A tyrosine on a loop of bacterial tRNA pseudouridine synthase B sits at the heart of this binding site, where the second and third helices of an 86-residue minibinder meet it. Every structure and change in binding described here is computed, not measured.

The target: MLGFFLINKPKGITSHDVVGYLRRITGEKTIGHAGTLDPLAEGLMIVAIGREFTKRISEFSKLDKEYMAEATLGAISTTYDAEGDITPSNLPLVRGGEVGLPTPQEEDVMEVLQGFVGKQGQMPPIYSAKKIKGQKAYNLARQGKAVELVPVPINIYEIKLLNYRYPLLKFSVKVSSGTYIRSLVHDLGQKLGVGAYMSGLIRTTVGDYKLEQAIDLYQIKSVVDLHLVI

The starting binder: NNQELLNEDKKFTIDELGHAVEETKEYADKAKDAIKFYEKEYKEEKSSKSRAELKRDIRVHKENVKDFEAFLKVLKIALAAEEAKQ

## Mutant 1: A20M

With A20M, the binder is predicted to bind about as before. On helix 2, Ala20 rests against target Ile132, while the longer methionine reaches Ala129 and Gly134 instead. It looks like an even trade, and alanine stays.

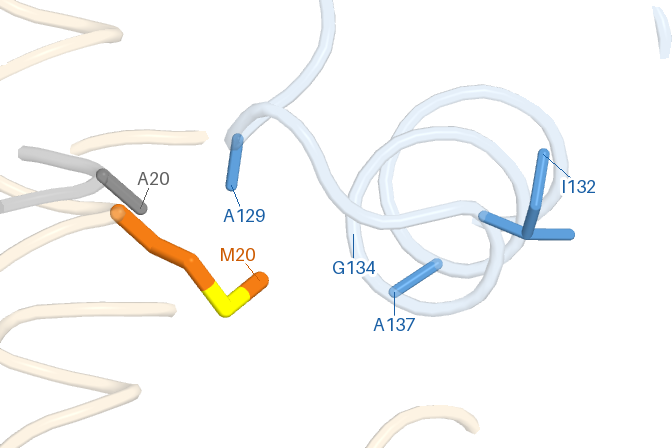
A20M, with the old side chain gray, the new one orange, and target Ala129, Ile132 and Gly134 blue. Throughout, dashed lines are the polar contacts of just the one model drawn; the description keeps to bonds found in a majority of the models.

## Mutant 2: D33A and D67A

In the D33A/D67A mutant, the modelled hold on the target is far weaker. Binder Asp33 had formed a salt bridge with target Lys62, while Asp67 on helix 3 had no steady partner. Losing the bridge may matter, but no reliable complex emerges, and neither substitution can be blamed alone.

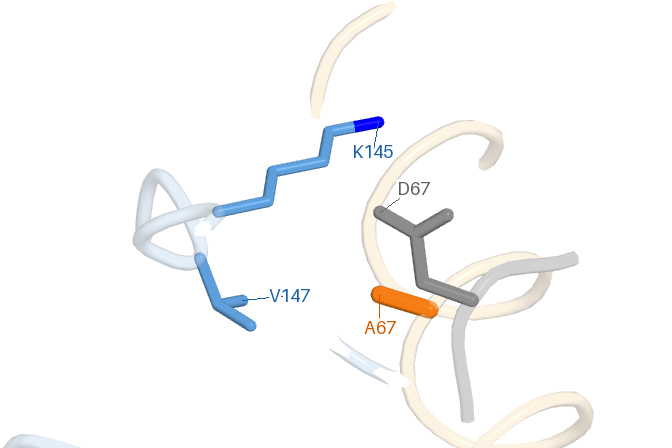
D67A, overlaid on the earlier pose, near target Lys145 and Val147.

## Mutant 3: D15S

The D15S complex is predicted to be tighter than the starting one. Asp15, early in helix 2, puts a negative charge beside target Asp17. Neutral serine hydrogen-bonds to that same residue, probably turning repulsion into attraction. D15S is carried forward.

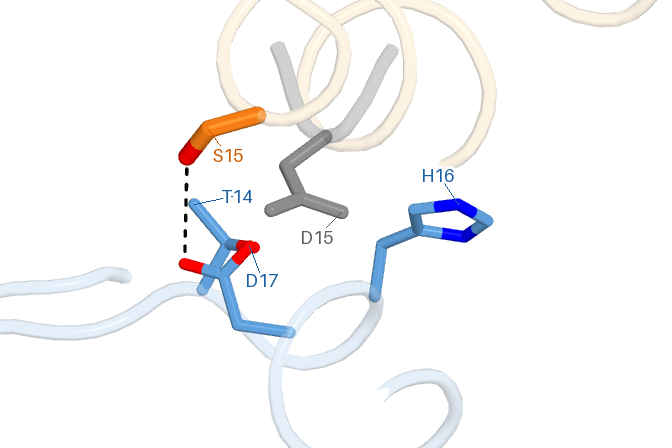
D15S beside target Thr14, His16 and Asp17.

## Mutant 4: F71Y

F71Y brings a large loss in predicted affinity. Phe71 on helix 3 nestles among target Tyr127, Ile132, Tyr138 and Ala141. The mutant cannot be placed with confidence, but a hydroxyl plausibly lacks room or a partner in this greasy pocket.

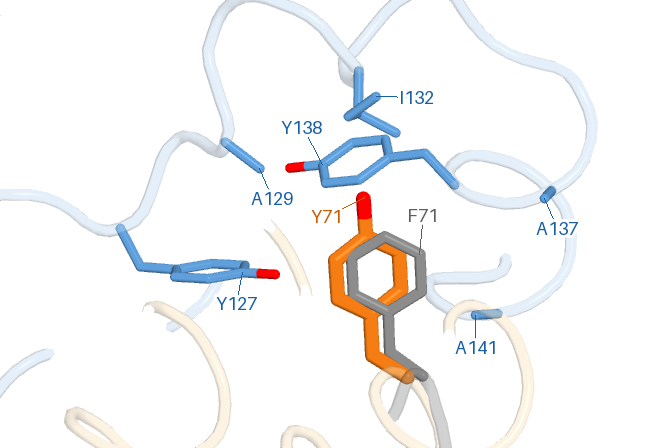
F71Y, overlaid on the earlier pose, among target Tyr127, Ile132, Tyr138 and Ala141.

## Mutant 5: H61L

The binder bearing H61L is expected to perform like the best design so far. His61 on helix 3 touches target Val150 and hydrogen-bonds to the backbone of Pro151. Leucine keeps only the packing, suggesting that the bond is dispensable. Histidine stays.

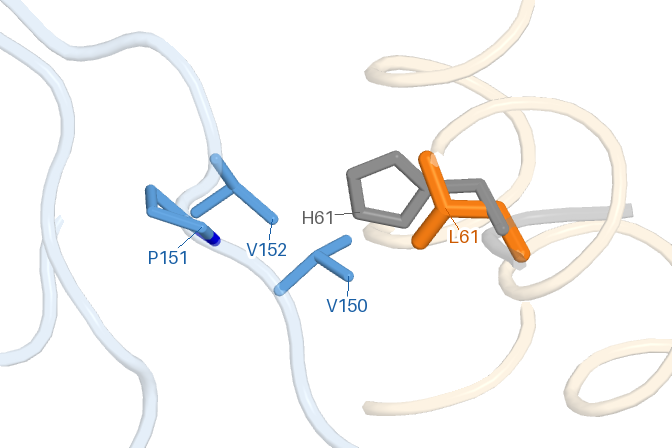
H61L beside target Val150, Pro151 and Val152.

## Mutant 6: E23I and Y27W

Given E23I and Y27W, the binder is predicted to bind far less readily, and its position becomes uncertain. On helix 2, Glu23 had only grazed the target, but Tyr27 lay against target Pro125, Tyr127 and Tyr180, hydrogen-bonding to Pro125's backbone. Tryptophan is bulkier and lacks the hydroxyl, though isoleucine may share the blame.

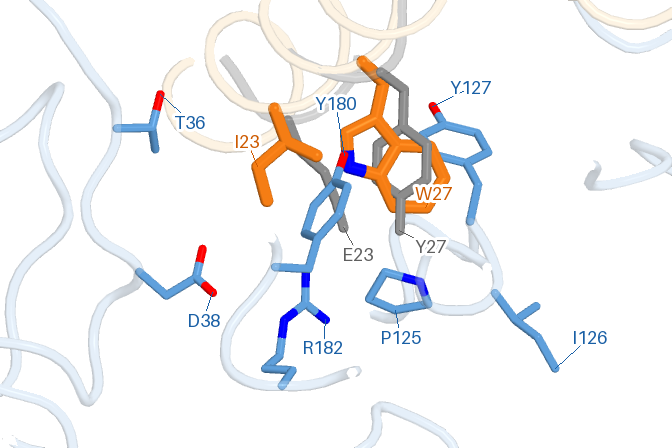
Y27W and E23I, overlaid on the earlier pose, near target Pro125, Tyr127, Tyr180 and Arg182.

## Mutant 7: V60H

With V60H, the computed grip is much weaker. Val60 on helix 3 fits against target Glu148 and Val150; histidine keeps only Val150. Binder Ala34 and Tyr38 also lose their packing against target Val152 and Pro151, so the larger, polar ring may unsettle the whole patch.

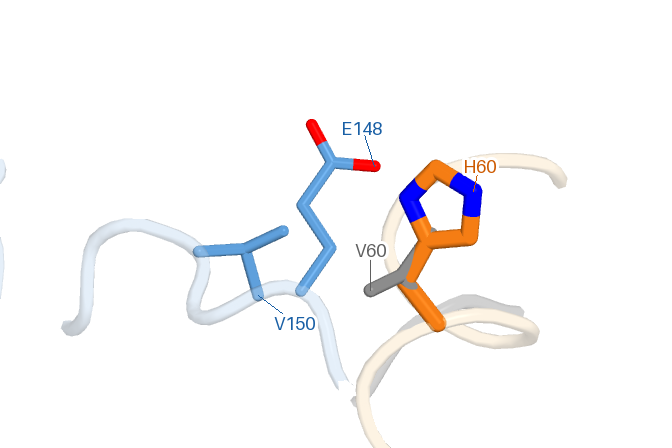
V60H beside target Glu148 and Val150.

## Mutant 8: E26D and D67S

The E26D/D67S complex is predicted to be far looser than that of the best design so far, with no dependable binding geometry. Binder Glu26 had merely brushed target Thr36 and Tyr180, whereas Asp67 on helix 3 by now pairs with target Arg142. Serine cannot form that salt bridge, a plausible cause that this pairing does not isolate.

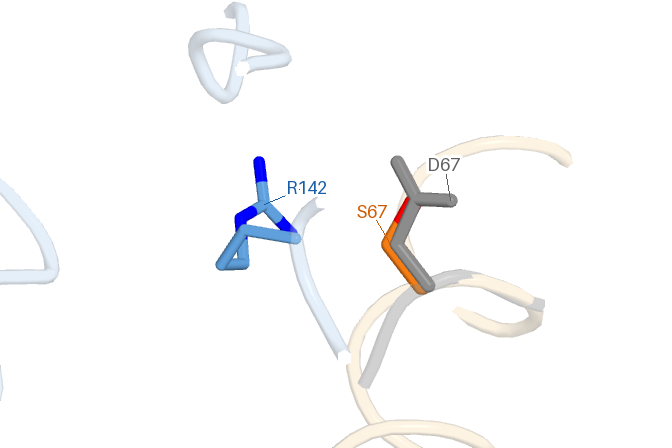
D67S, overlaid on the earlier pose, near target Arg142.

## Mutant 9: D33E

D33E leaves predicted affinity about level. Both acids bridge from helix 2 to target Lys62, so the extra length seems to be tolerated without adding anything. Aspartate stays.

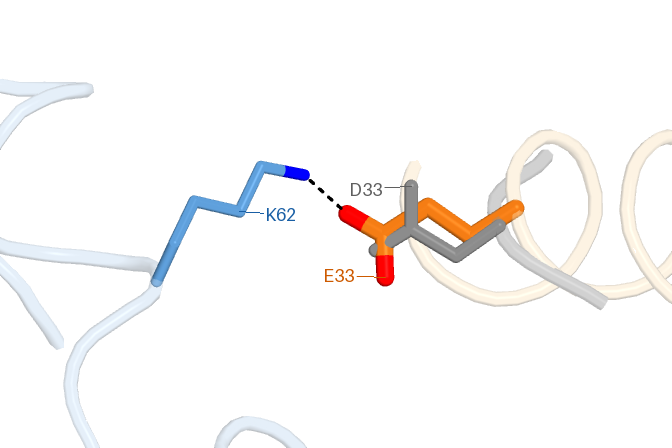
D33E beside target Lys62.

## Mutant 10: E22D and D57Y

The binder bearing E22D and D57Y outperforms the best design so far in predicted binding. On helix 2, the shorter Asp22 keeps a hydrogen bond to target His33 and trades contacts with the target's Ser15 and His16 for Thr36. On helix 3, Asp57 touched only target Val150, while tyrosine also covers Pro151, a natural partner for an aromatic ring. Elsewhere, binder Glu83 gains a salt bridge to target Arg23. Either substitution could be responsible, and both are kept.

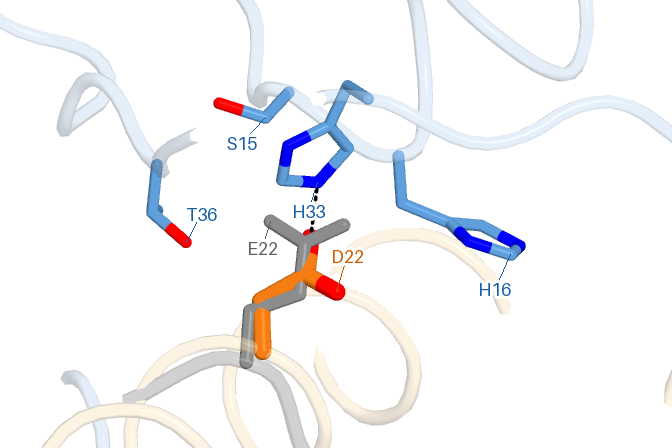
E22D among target Ser15, His16, His33 and Thr36.

## Mutant 11: L5F and L17V

With L5F and L17V, the binder is expected to bind much as before. Binder Leu5 skims target Ala137, and phenylalanine finds no lasting contact. Binder position 17 swaps a glancing touch on target Ile132 for one on Lys133. Both seem peripheral here, and the leucines stay.

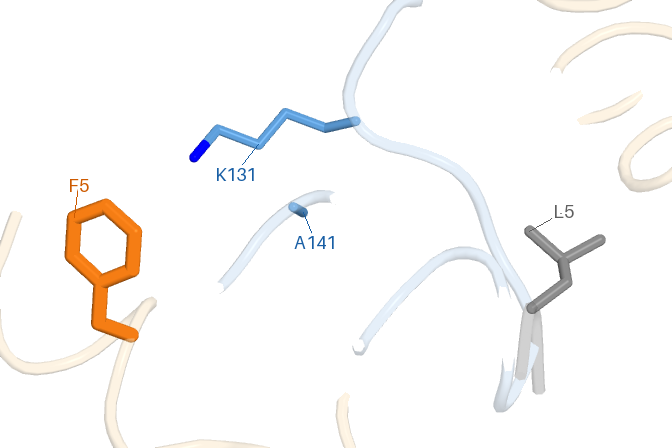
L5F, with the old binder overlaid on the new pose, near target Lys131 and Ala141.

## Mutant 12: Y57K

In the Y57K mutant, the modelled hold is far weaker. Lysine still touches target Pro151 but gives up Val150, and binder Glu83 loses its bridge to target Arg23. This nonpolar patch apparently prefers a broad ring to a flexible, charged chain.

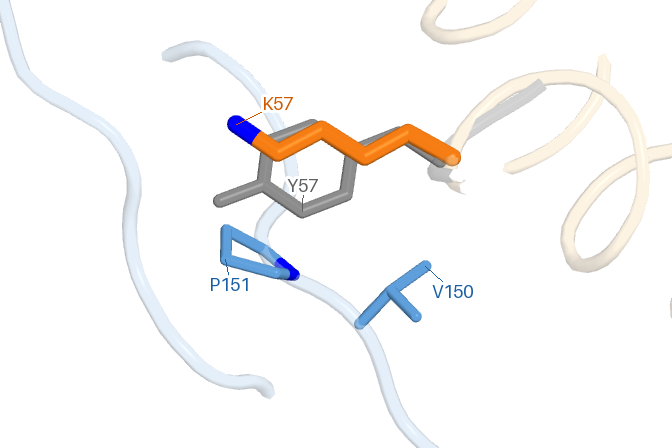
Y57K beside target Val150 and Pro151.

## Mutant 13: D9L and K30N

The D9L/K30N complex is predicted to be tighter than that of the best design so far. Lys30 on helix 2 leaned on target Gly178 and Tyr180; asparagine keeps the former contact and hydrogen-bonds to the latter. On helix 1, Asp9 had no steady partner, and leucine only grazes target Ala137. Yet binder Glu4, Leu5 and Glu8 now meet target Leu140, Ala141 and Lys136, hinting that this helix settles closer. Both substitutions are carried forward, their separate contributions unknown.

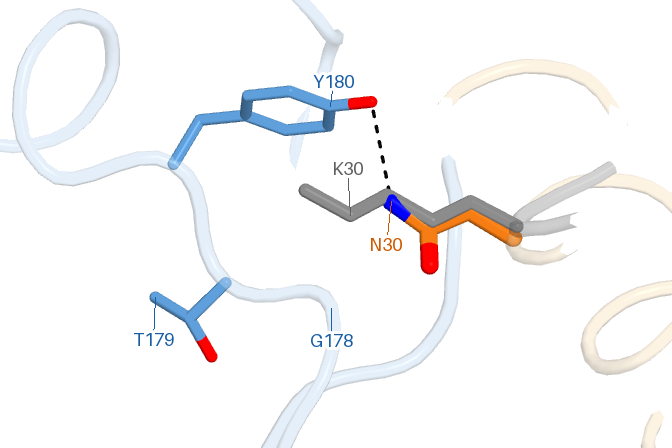
K30N beside target Gly178, Thr179 and Tyr180.

## Mutant 14: H61L

On this newer background, H61L again gives roughly equal predicted affinity. Leucine retains the contact with target Val150 and drops the bond to Pro151's backbone, perhaps compensating through its greasier surface. Histidine stays.

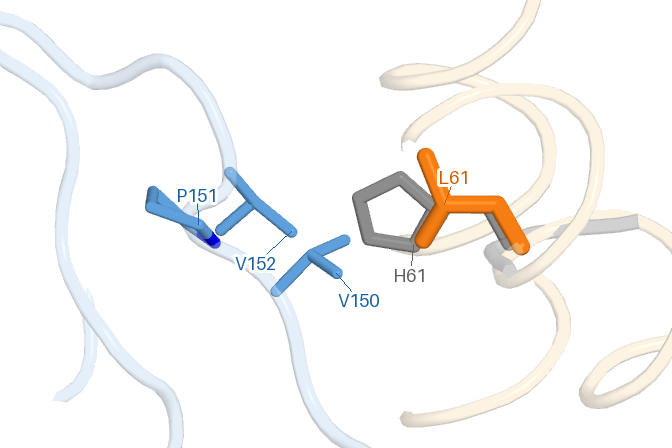
H61L alongside target Val150, Pro151 and Val152.

## Mutant 15: E23R and Y27F

The binder bearing E23R and Y27F is predicted to underperform the best design so far. Like the glutamate it replaces, binder Arg23 touches target Tyr127. It adds a salt bridge to target Asp38, but also approaches the target's positive Arg182. Binder Phe27 keeps its aromatic neighbours while losing both packing and a hydrogen bond with target Pro125. Repulsion, the missing hydroxyl or both could explain the drop.

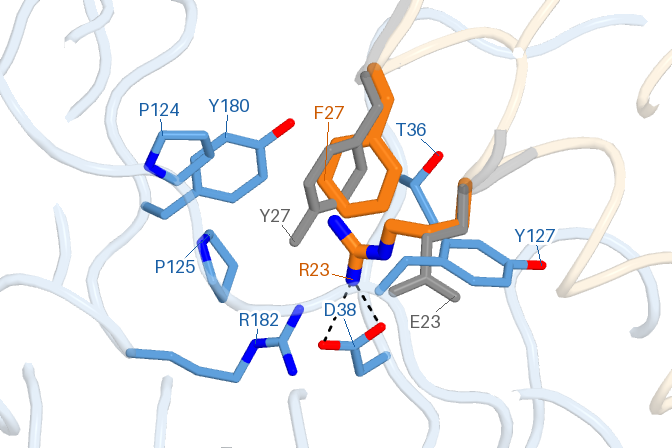
Y27F and E23R among target Asp38, Pro125, Tyr127, Tyr180 and Arg182.

## Mutant 16: E4K

Carrying E4K, the binder is expected to bind about as readily as before. Either side chain on helix 1 rests against target Leu140, a contact that seems indifferent to charge. Glutamate stays.

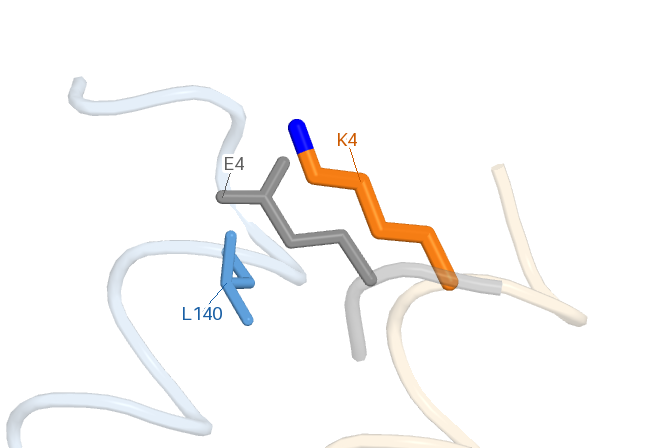
E4K beside target Leu140.

## Mutant 17: F12H and E23P

In the F12H/E23P mutant, the computed hold is weaker. Phe12, in a binder loop, lies against target Lys133 and Gly134, which histidine scarcely reaches. Proline likewise keeps little of binder Glu23's contact with target Tyr127 and may strain helix 2. The two effects cannot be separated.

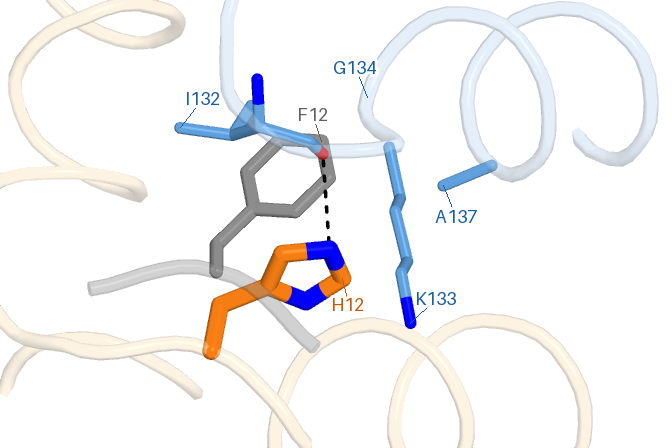
F12H near target Ile132, Lys133, Gly134 and Ala137.

## What this target wants

The best design overall is mutant 13, which carries D9L, D15S, E22D, K30N and D57Y and is predicted to bind far better than the start.

Its sequence: NNQELLNELKKFTISELGHAVDETKEYADNAKDAIKFYEKEYKEEKSSKSRAELKRYIRVHKENVKDFEAFLKVLKIALAAEEAKQ

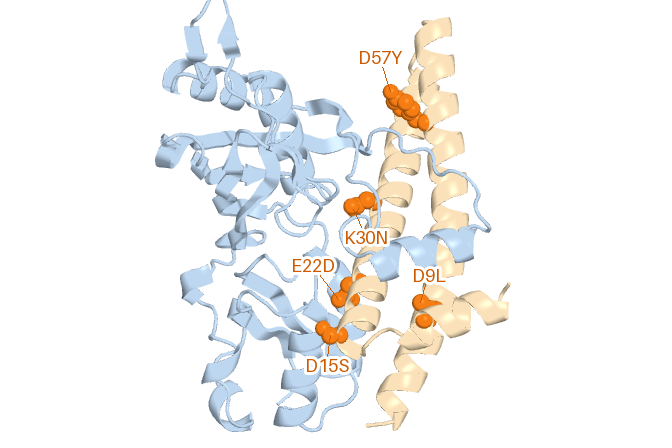
The final complex, with the target pale blue, the binder pale orange and side chains that differ from the start as orange spheres.

The predictions favor well-fitted packing from helix 3: phenylalanine at 71 beside target Tyr127, compact valine at 60, and tyrosine at 57 over target Val150 and Pro151. On helix 2, they favor a small, neutral hydrogen-bonder at 15, facing target Asp17.

Paired substitutions give more tentative support to binder Leu9, Phe12, Asp22, Glu23, Tyr27 and Asn30, and to acids at 33 and 67 opposite target Lys62 and Arg142. Binder positions 4, 5, 17, 20 and 61 tolerate the alternatives tried.

The clearest things to avoid on the binder, by these predictions, are aspartate at 15, lysine at 57, a bulky polar ring at 60 and an added hydroxyl at 71.